# Varying a minibinder against an Asp23 family protein

The target is an Asp23 family protein from Peptostreptococcaceae.

Target sequence: MINTDLGEVKISREVINTIVRLAMSELDSVSNIPKDATKKIHTKLPKVEIENNEVKVNVYVSFYYGTEIKKEVEKLQENIKNSIETMVELKVSAVNVYVYDIMPKEEN

Starting binder sequence: MVIKRIKQGEKYGLLMVTVEYERGSTISAYANPTDVEENLKRLFNILELSDLGSIILENIDGTLTRWRYEDGEWYPSPL

Modelled complex:
């Protein structure tokens, strides 16, 4: 149950961020290789904006070479939207995906 | 998904291309800000825009450029 008092807006964002990270981890095509902490966009957490009783999510991802990026982004967007709307009972107006890198797989 | 607009931009000191969809969601990708033309082509390929055959890019200054994908290469022209 989501309470709309001031303190709960912060709590809801943390819950939504966790849901987003879990949804991202469900896709094998998304690279989980740690990034250099000095590269600003490679370390950004999901950014959640709540406006007009709707949720907008901004996520930063990298993909492995050979990934069908359009198809996988559509999967990620749908997964994030469905997960948030089911668990938090807020409508998602947009899921914006920022592809910051295309990575080789670790096996070299 | 139906594309509403494709924009060139800049963020974090990097060249950015954003695909905006009619439903409000976006996909963006980043490249080095040098060699803008070559890096725009690289971003179009990363975003799989070649499947469209032709796109209209909104440049940073707000002007529009048509880009055609033919025989594995991107070619610009003004509108």
């Amino acid at each position: 149950m989501i309470n709309t008092d001031l303190g709960e807006v912060k709590i809801s964002r943390e819950v939504i961020n966790t849901i987003v990270r879990l949804a991202m981890s469900e896709l094998d095509s998304v690279s989980n290789i740690p990034k250099d902490a000095t590269k600003k966009i490679h370390t950004k957490l999901p950014k959640v904006e709540i406006e007009n009783n709707e949720v907008k999510v901004n996520v930063y991802v990298s993909f492995y070479y050979g990934t069908e990026i359009k198809k996988e982004v559509e999967k990620l967007q749908e997964n994030i939207k469905n997960s948030i709307e089911t668990m938090v009972e807020l409508k998602v107006s947009a899921v914006n995906v920022y592809v910051y890198d295309i990575m080789p797989k670790e096996e070299n | 998904m139906v594309i509403k607009r494709i924009k060139q931009g800049e963020k974090y000191g990097l060249l950015m291309v954003t695909v905006e969809y009619e439903r409000g969601s976006t996909i963006s990708a980043y490249a080095n800000p040098t060699d803008v033309e070559e890096n725009l082509k690289r971003l179009f390929n990363i975003l799989e825009l070649s499947d469209l055959g032709s796109i209209i890019l909104e440049n940073i200054d707000g002007t529009l450029t048509r880009w055609r994908y033919e025989d594995g290469e991107w070619y610009p022209s003004p509108l």

All structures and binding changes here are computational predictions, not measurements.

## The binder's loop at position 48 and its third strand

The first candidate carries E48I. In the starting design, our initial baseline, the loop residue Glu48 hydrogen-bonds to the backbone of target Ile69 and rests against Ile69 and Lys70. The mutation is predicted to weaken binding sharply, leaving no reliable bound arrangement. Isoleucine's side chain cannot make that hydrogen bond, which may be the problem.

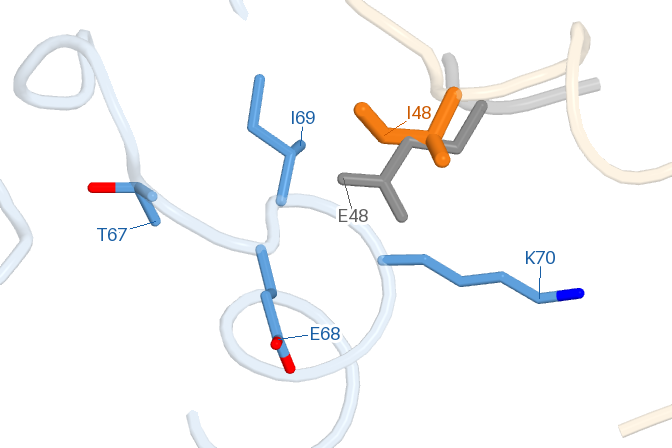
E48I near target Glu68, Ile69 and Lys70, with the old side chain gray, the new one orange and target residues blue. Each close-up shows one of several predicted models, with close polar atoms joined by dashes; the text counts only contacts that most of the models share.

S28A removes a hydroxyl from the binder's third strand, where Ser28 pairs backbone to backbone with target Val97 and Val99 and touches Tyr98. This candidate badly underperforms in silico, and its placement is uncertain. Alanine has the same backbone groups, so those bonds alone do not explain the loss.

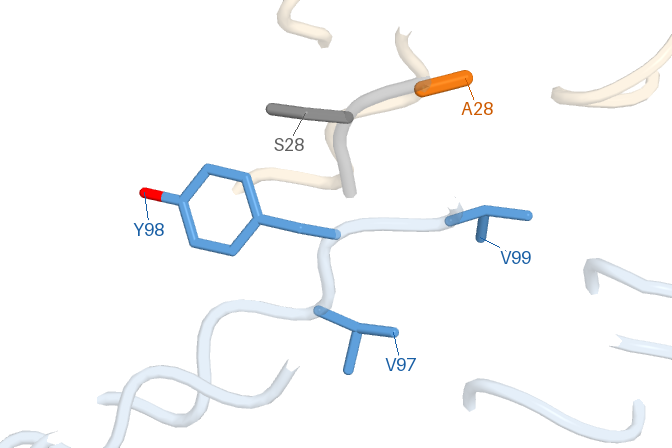
S28A, overlaid on the baseline pose, beside target Val97, Tyr98 and Val99.

S28W puts the largest side chain in place of the same serine, next to target Tyr98. The variant is predicted to bind more weakly, with no convincing docked position. Tryptophan might crowd the paired strands.

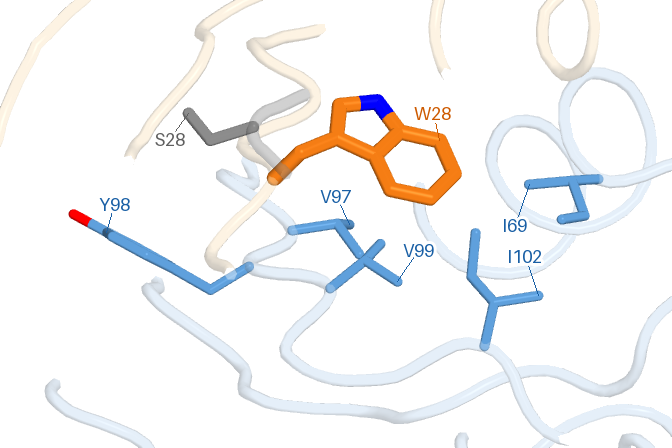
S28W among target Val97, Tyr98, Val99 and Ile102.

With S28F, a smaller aromatic ring replaces the serine against target Tyr98. Predicted binding falls steeply, and no dependable complex emerges. Since alanine and phenylalanine both fare worse than tryptophan, size alone cannot be the reason. The site may prefer something both small and polar.

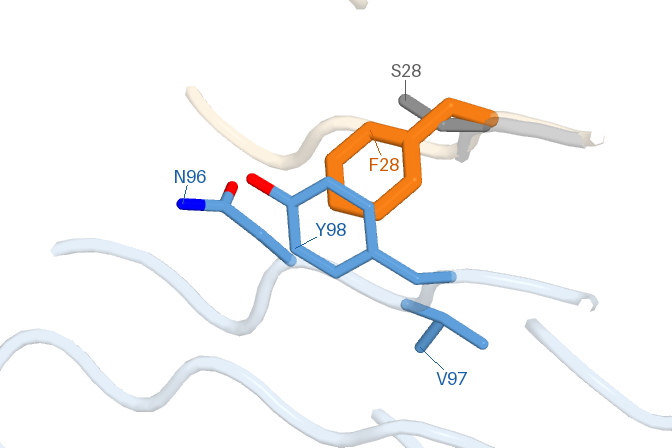
S28F, overlaid on the baseline pose, near target Asn96, Val97 and Tyr98.

One position earlier on the strand, I27E replaces an isoleucine that lies against target Val73. The candidate is predicted to bind far more weakly and cannot be placed with confidence. A likely reason is the cost of pulling a charged group out of water and onto a hydrophobic surface.

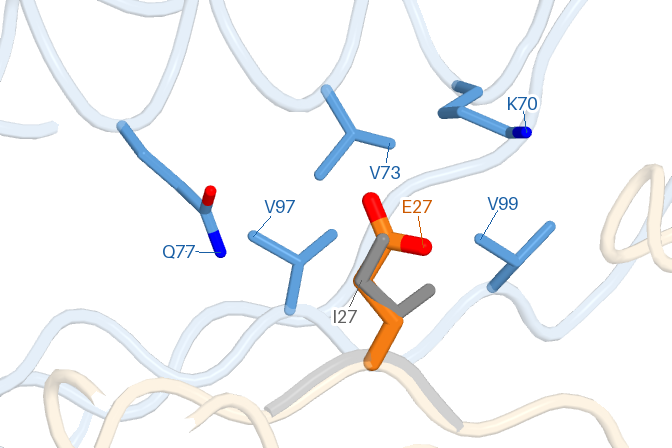
I27E, overlaid on the baseline pose, with target Lys70, Val73 and Val97.

Back in the loop, E48Y swaps tyrosine for the glutamate that bonds to target Ile69's backbone. It underperforms the baseline in silico, with the binding geometry unresolved. Tyrosine can form hydrogen bonds, but its rigid ring may hold the hydroxyl out of position.

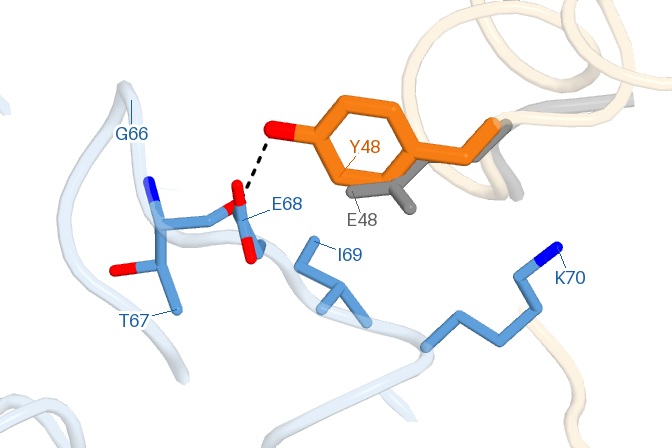
E48Y beside the target stretch from Gly66 to Lys70.

## Around the strand: binder positions 12, 14 and 51

The next candidate combines Y12Q, L14F and S28A. The binder's loop residue Tyr12 touches target Ile41 and hydrogen-bonds to Lys44 and Tyr60. Binder Leu14, in the second strand, has no steady target contact, while Ser28 pairs with the target strand. Together the mutations are predicted to weaken binding greatly, and no clear pose results. S28A did similar damage alone, so the other two cannot be judged.

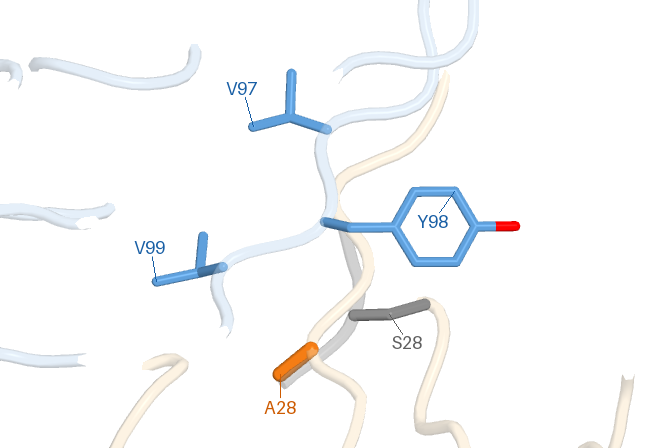
The S28A site of the combined candidate, with target Val97, Tyr98 and Val99.

I27H, E48F and D51W also come together, replacing the isoleucine against target Val73, the glutamate bonded to target Ile69, and a loop aspartate that only grazes target Lys70. The combination underperforms in silico and has no trustworthy placement. Losing a hydrophobic contact and a polar anchor could explain this, though the effects cannot be separated.

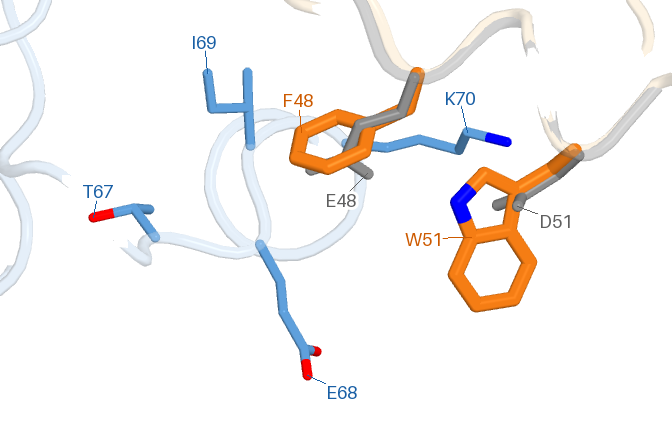
E48F and D51W, overlaid on the baseline pose, near target Glu68, Ile69 and Lys70.

Y12F takes the hydroxyl off the binder tyrosine that contacts target Ile41, Lys44 and Tyr60. It is predicted to strengthen binding and becomes the baseline. Phe12 gives up the hydrogen bonds and sits against target Ile41 and Tyr60, while binder Tyr30 gains contact with target Val99. The ring seems to matter more to this patch than the hydroxyl does.

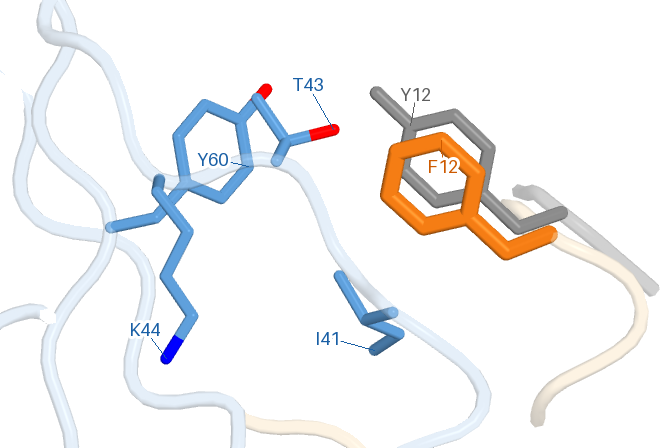
Y12F with target Ile41, Thr43, Lys44 and Tyr60.

## Along the target helix and its neighboring strand

E48N puts a shorter, neutral amide in place of Glu48, which in this baseline bonds to target Ile69's backbone and leans on Lys70. The candidate is predicted to bind much more weakly, with no settled pose. Reduced reach or lost charge could contribute, at least in this sequence context.

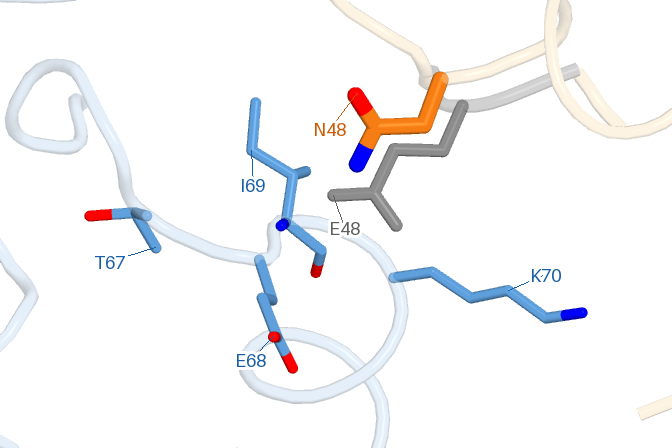
E48N beside target Thr67, Glu68, Ile69 and Lys70.

Another candidate joins M1P and S25D with E48N. The binder's terminal Met1 only brushes target Glu74, its third-strand Ser25 bonds to the backbone of target Val95, and its Glu48 meets target Ile69 and Lys70. The trio outperforms the baseline in silico by a wide margin, and all three mutations carry forward.

Pro1 now rests on target Glu74. Asp25 keeps the backbone bond and adds packing against target Gln77 and Val95. Asn48 bonds to the backbones of target Ile69 and Lys70 and touches Glu68 and Lys70. Elsewhere, binder Tyr21 gains a hydrogen bond to target Glu74, and binder Ile27 reaches target Lys70. Asparagine suits the exposed backbone at a helix's start, but given its result alone, it probably needs one or both companion mutations to seat it there.

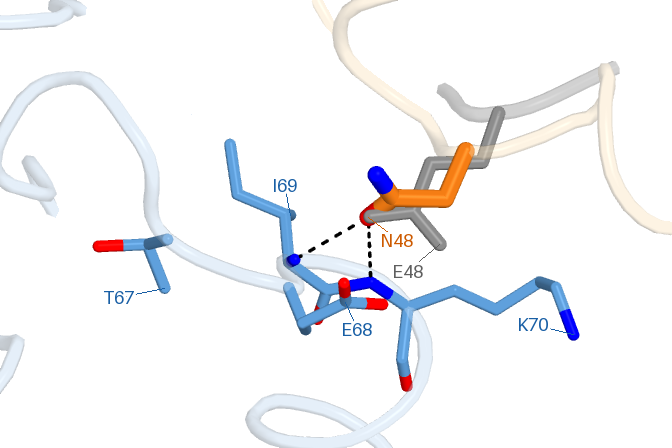
The E48N site of the combined candidate, with target Glu68, Ile69 and Lys70.

P1R, D25R and Y30F follow. Binder Pro1 contacts target Glu74, and binder Asp25 contacts target Gln77 and Val95. Farther along the third strand, Tyr30 lies against target Tyr98, Val99 and Tyr100. This set is predicted to weaken binding severely, leaving the complex poorly defined. Long, positive arginines may not fit where compact residues sat, but no single mutation can be blamed.

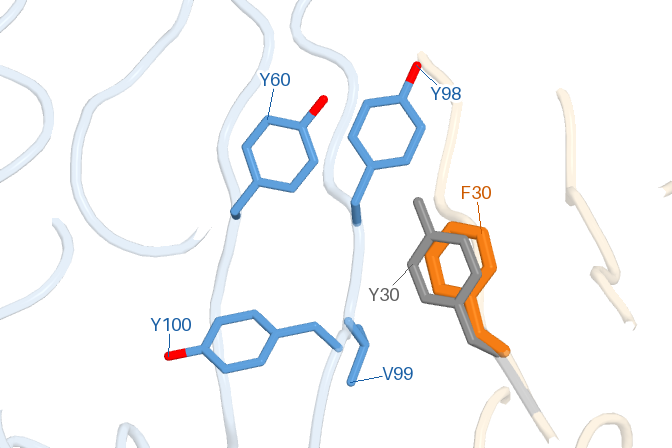
The combined candidate's Y30F, overlaid on the baseline pose, near target Tyr98, Val99 and Tyr100.

D51K reverses the charge of binder Asp51, a loop residue with no lasting target contact in this baseline. In silico, it underperforms heavily. Yet Lys51 forms a salt bridge with target Glu68, and binder Phe12 picks up contact with target Tyr60. The contacts do not explain the result, a reminder that a new salt bridge need not improve a design.

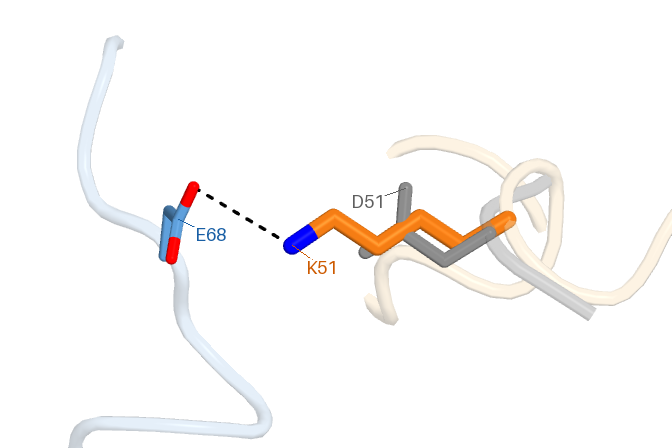
D51K with target Glu68.

G24A adds a methyl group to the binder's third strand, where Gly24 lightly skims target Ser93, Ala94 and Asn96. Much weaker binding is predicted, without a reliable pose. There may be no room for a side chain, or the backbone may need a shape that only glycine adopts easily.

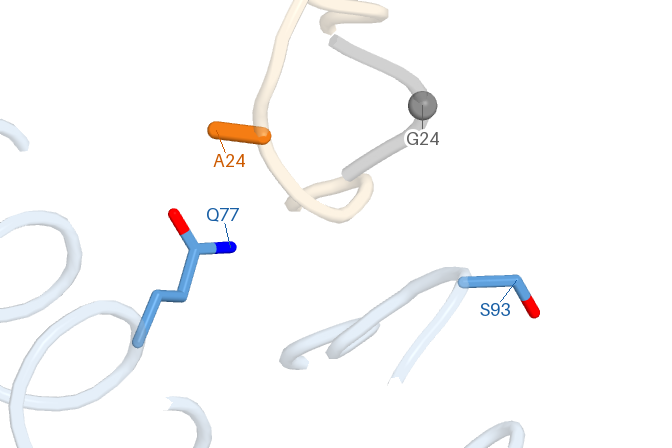
G24A, overlaid on the baseline pose, near target Gln77 and Ser93.

In the adjoining binder loop, R23L replaces an arginine that hydrogen-bonds to target Gln77. The mutation is predicted to weaken binding drastically, and the binder's position becomes uncertain. Leucine offers neither a side-chain hydrogen bond nor a charge, so it probably matches this polar spot poorly.

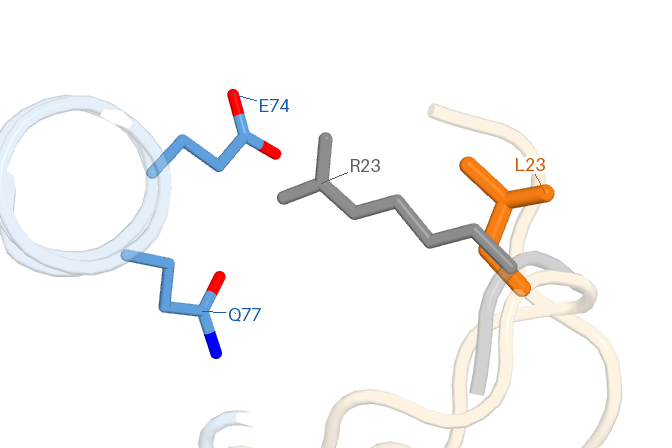
R23L beside target Glu74 and Gln77.

## The aromatic patch and the strand's opposite end

Y30F now appears alone, trimming the hydroxyl from the binder ring that meets target Tyr98, Val99 and Tyr100. This candidate is predicted to bind more tightly and takes over as the baseline. Of those partners Phe30 keeps only Tyr98, but binder Lys11 gains contact with target Tyr98, and binder Phe12 with target Tyr60. Losing the hydroxyl may let these neighbors settle closer. The result also suggests that one or both arginines caused the earlier combination's decline.

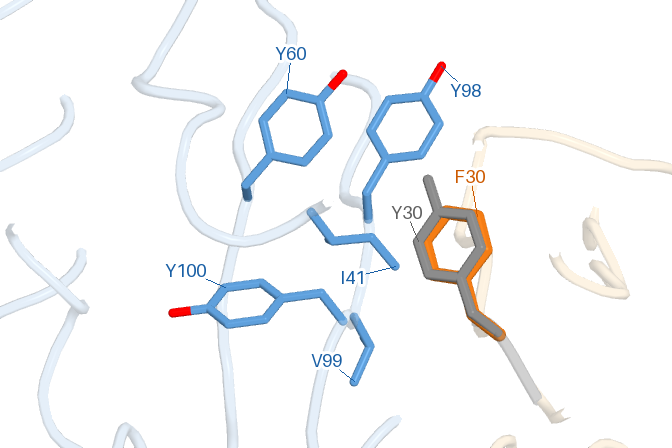
Y30F among target Ile41, Tyr60, Tyr98, Val99 and Tyr100.

F12Y restores the hydroxyl to binder Phe12, whose ring lies against target Ile41 and Tyr60. Predicted binding is essentially unchanged, so the baseline keeps phenylalanine. Tyr12 touches and hydrogen-bonds to target Tyr60 but loses Ile41, and binder Lys11 parts from target Tyr98. These changes may cancel out, and phenylalanine's earlier advantage appears to depend on context.

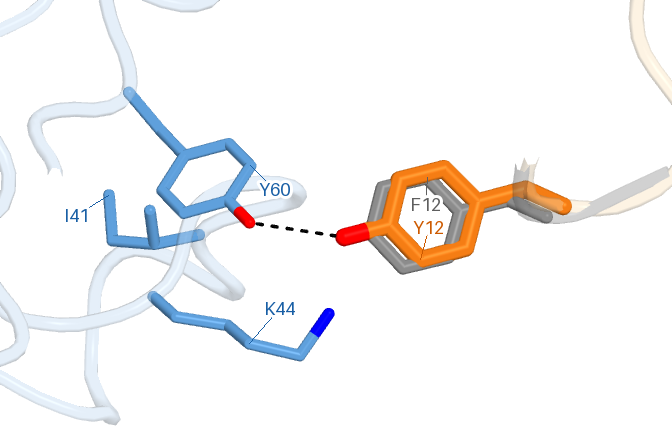
F12Y with target Ile41, Lys44 and Tyr60.

G24Y places a large ring at the binder glycine that passes close to target Ser93, Ala94 and Asn96. The candidate strongly underperforms in silico and yields no credible bound structure. As with alanine, crowding or backbone strain is a plausible cause.

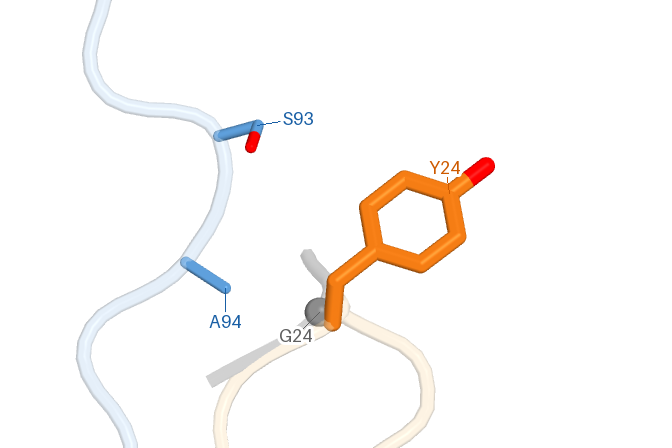
G24Y beside target Ser93 and Ala94.

## The whole interface

The best design overall carries M1P, Y12F, S25D, Y30F and E48N, and is predicted to bind far more tightly than the start.

Final binder sequence: PVIKRIKQGEKFGLLMVTVEYERGDTISAFANPTDVEENLKRLFNILNLSDLGSIILENIDGTLTRWRYEDGEWYPSPL

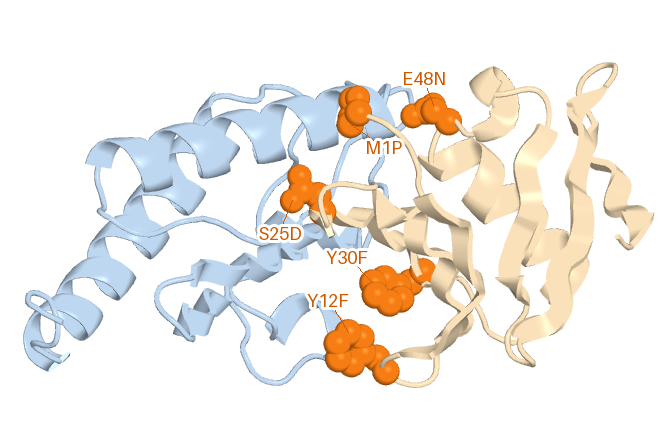
The final complex, with the target pale blue, the binder pale orange and side chains that differ from the start as orange spheres.

The predictions favor a binder whose third strand pairs with the target's, through backbone bonds from binder Thr26 and Ser28 to the target's Val97 to Val99 stretch. Along that binder strand they prefer glycine at 24, hydrophobic isoleucine at 27 against target Val73, and small, polar serine at 28.

On one side, they favor aromatic rings at binder positions 12 and 30, facing target Ile41, Tyr60 and Tyr98. Phenylalanine leads at 30, while either phenylalanine or tyrosine serves at 12 in the final context. On the helix side, they favor a polar residue at binder position 48 that bonds to the backbone around target Ile69, with asparagine preferred only in the company of binder Pro1 and Asp25. Binder Tyr21 and Ile46 also meet target Glu74 and Ile102, respectively, though no candidate varies them.

The predictions argue against adding a side chain at binder position 24, a negative charge at 27, alanine or aromatic rings at 28, hydrophobic replacements at 23 or 48, and lysine at 51.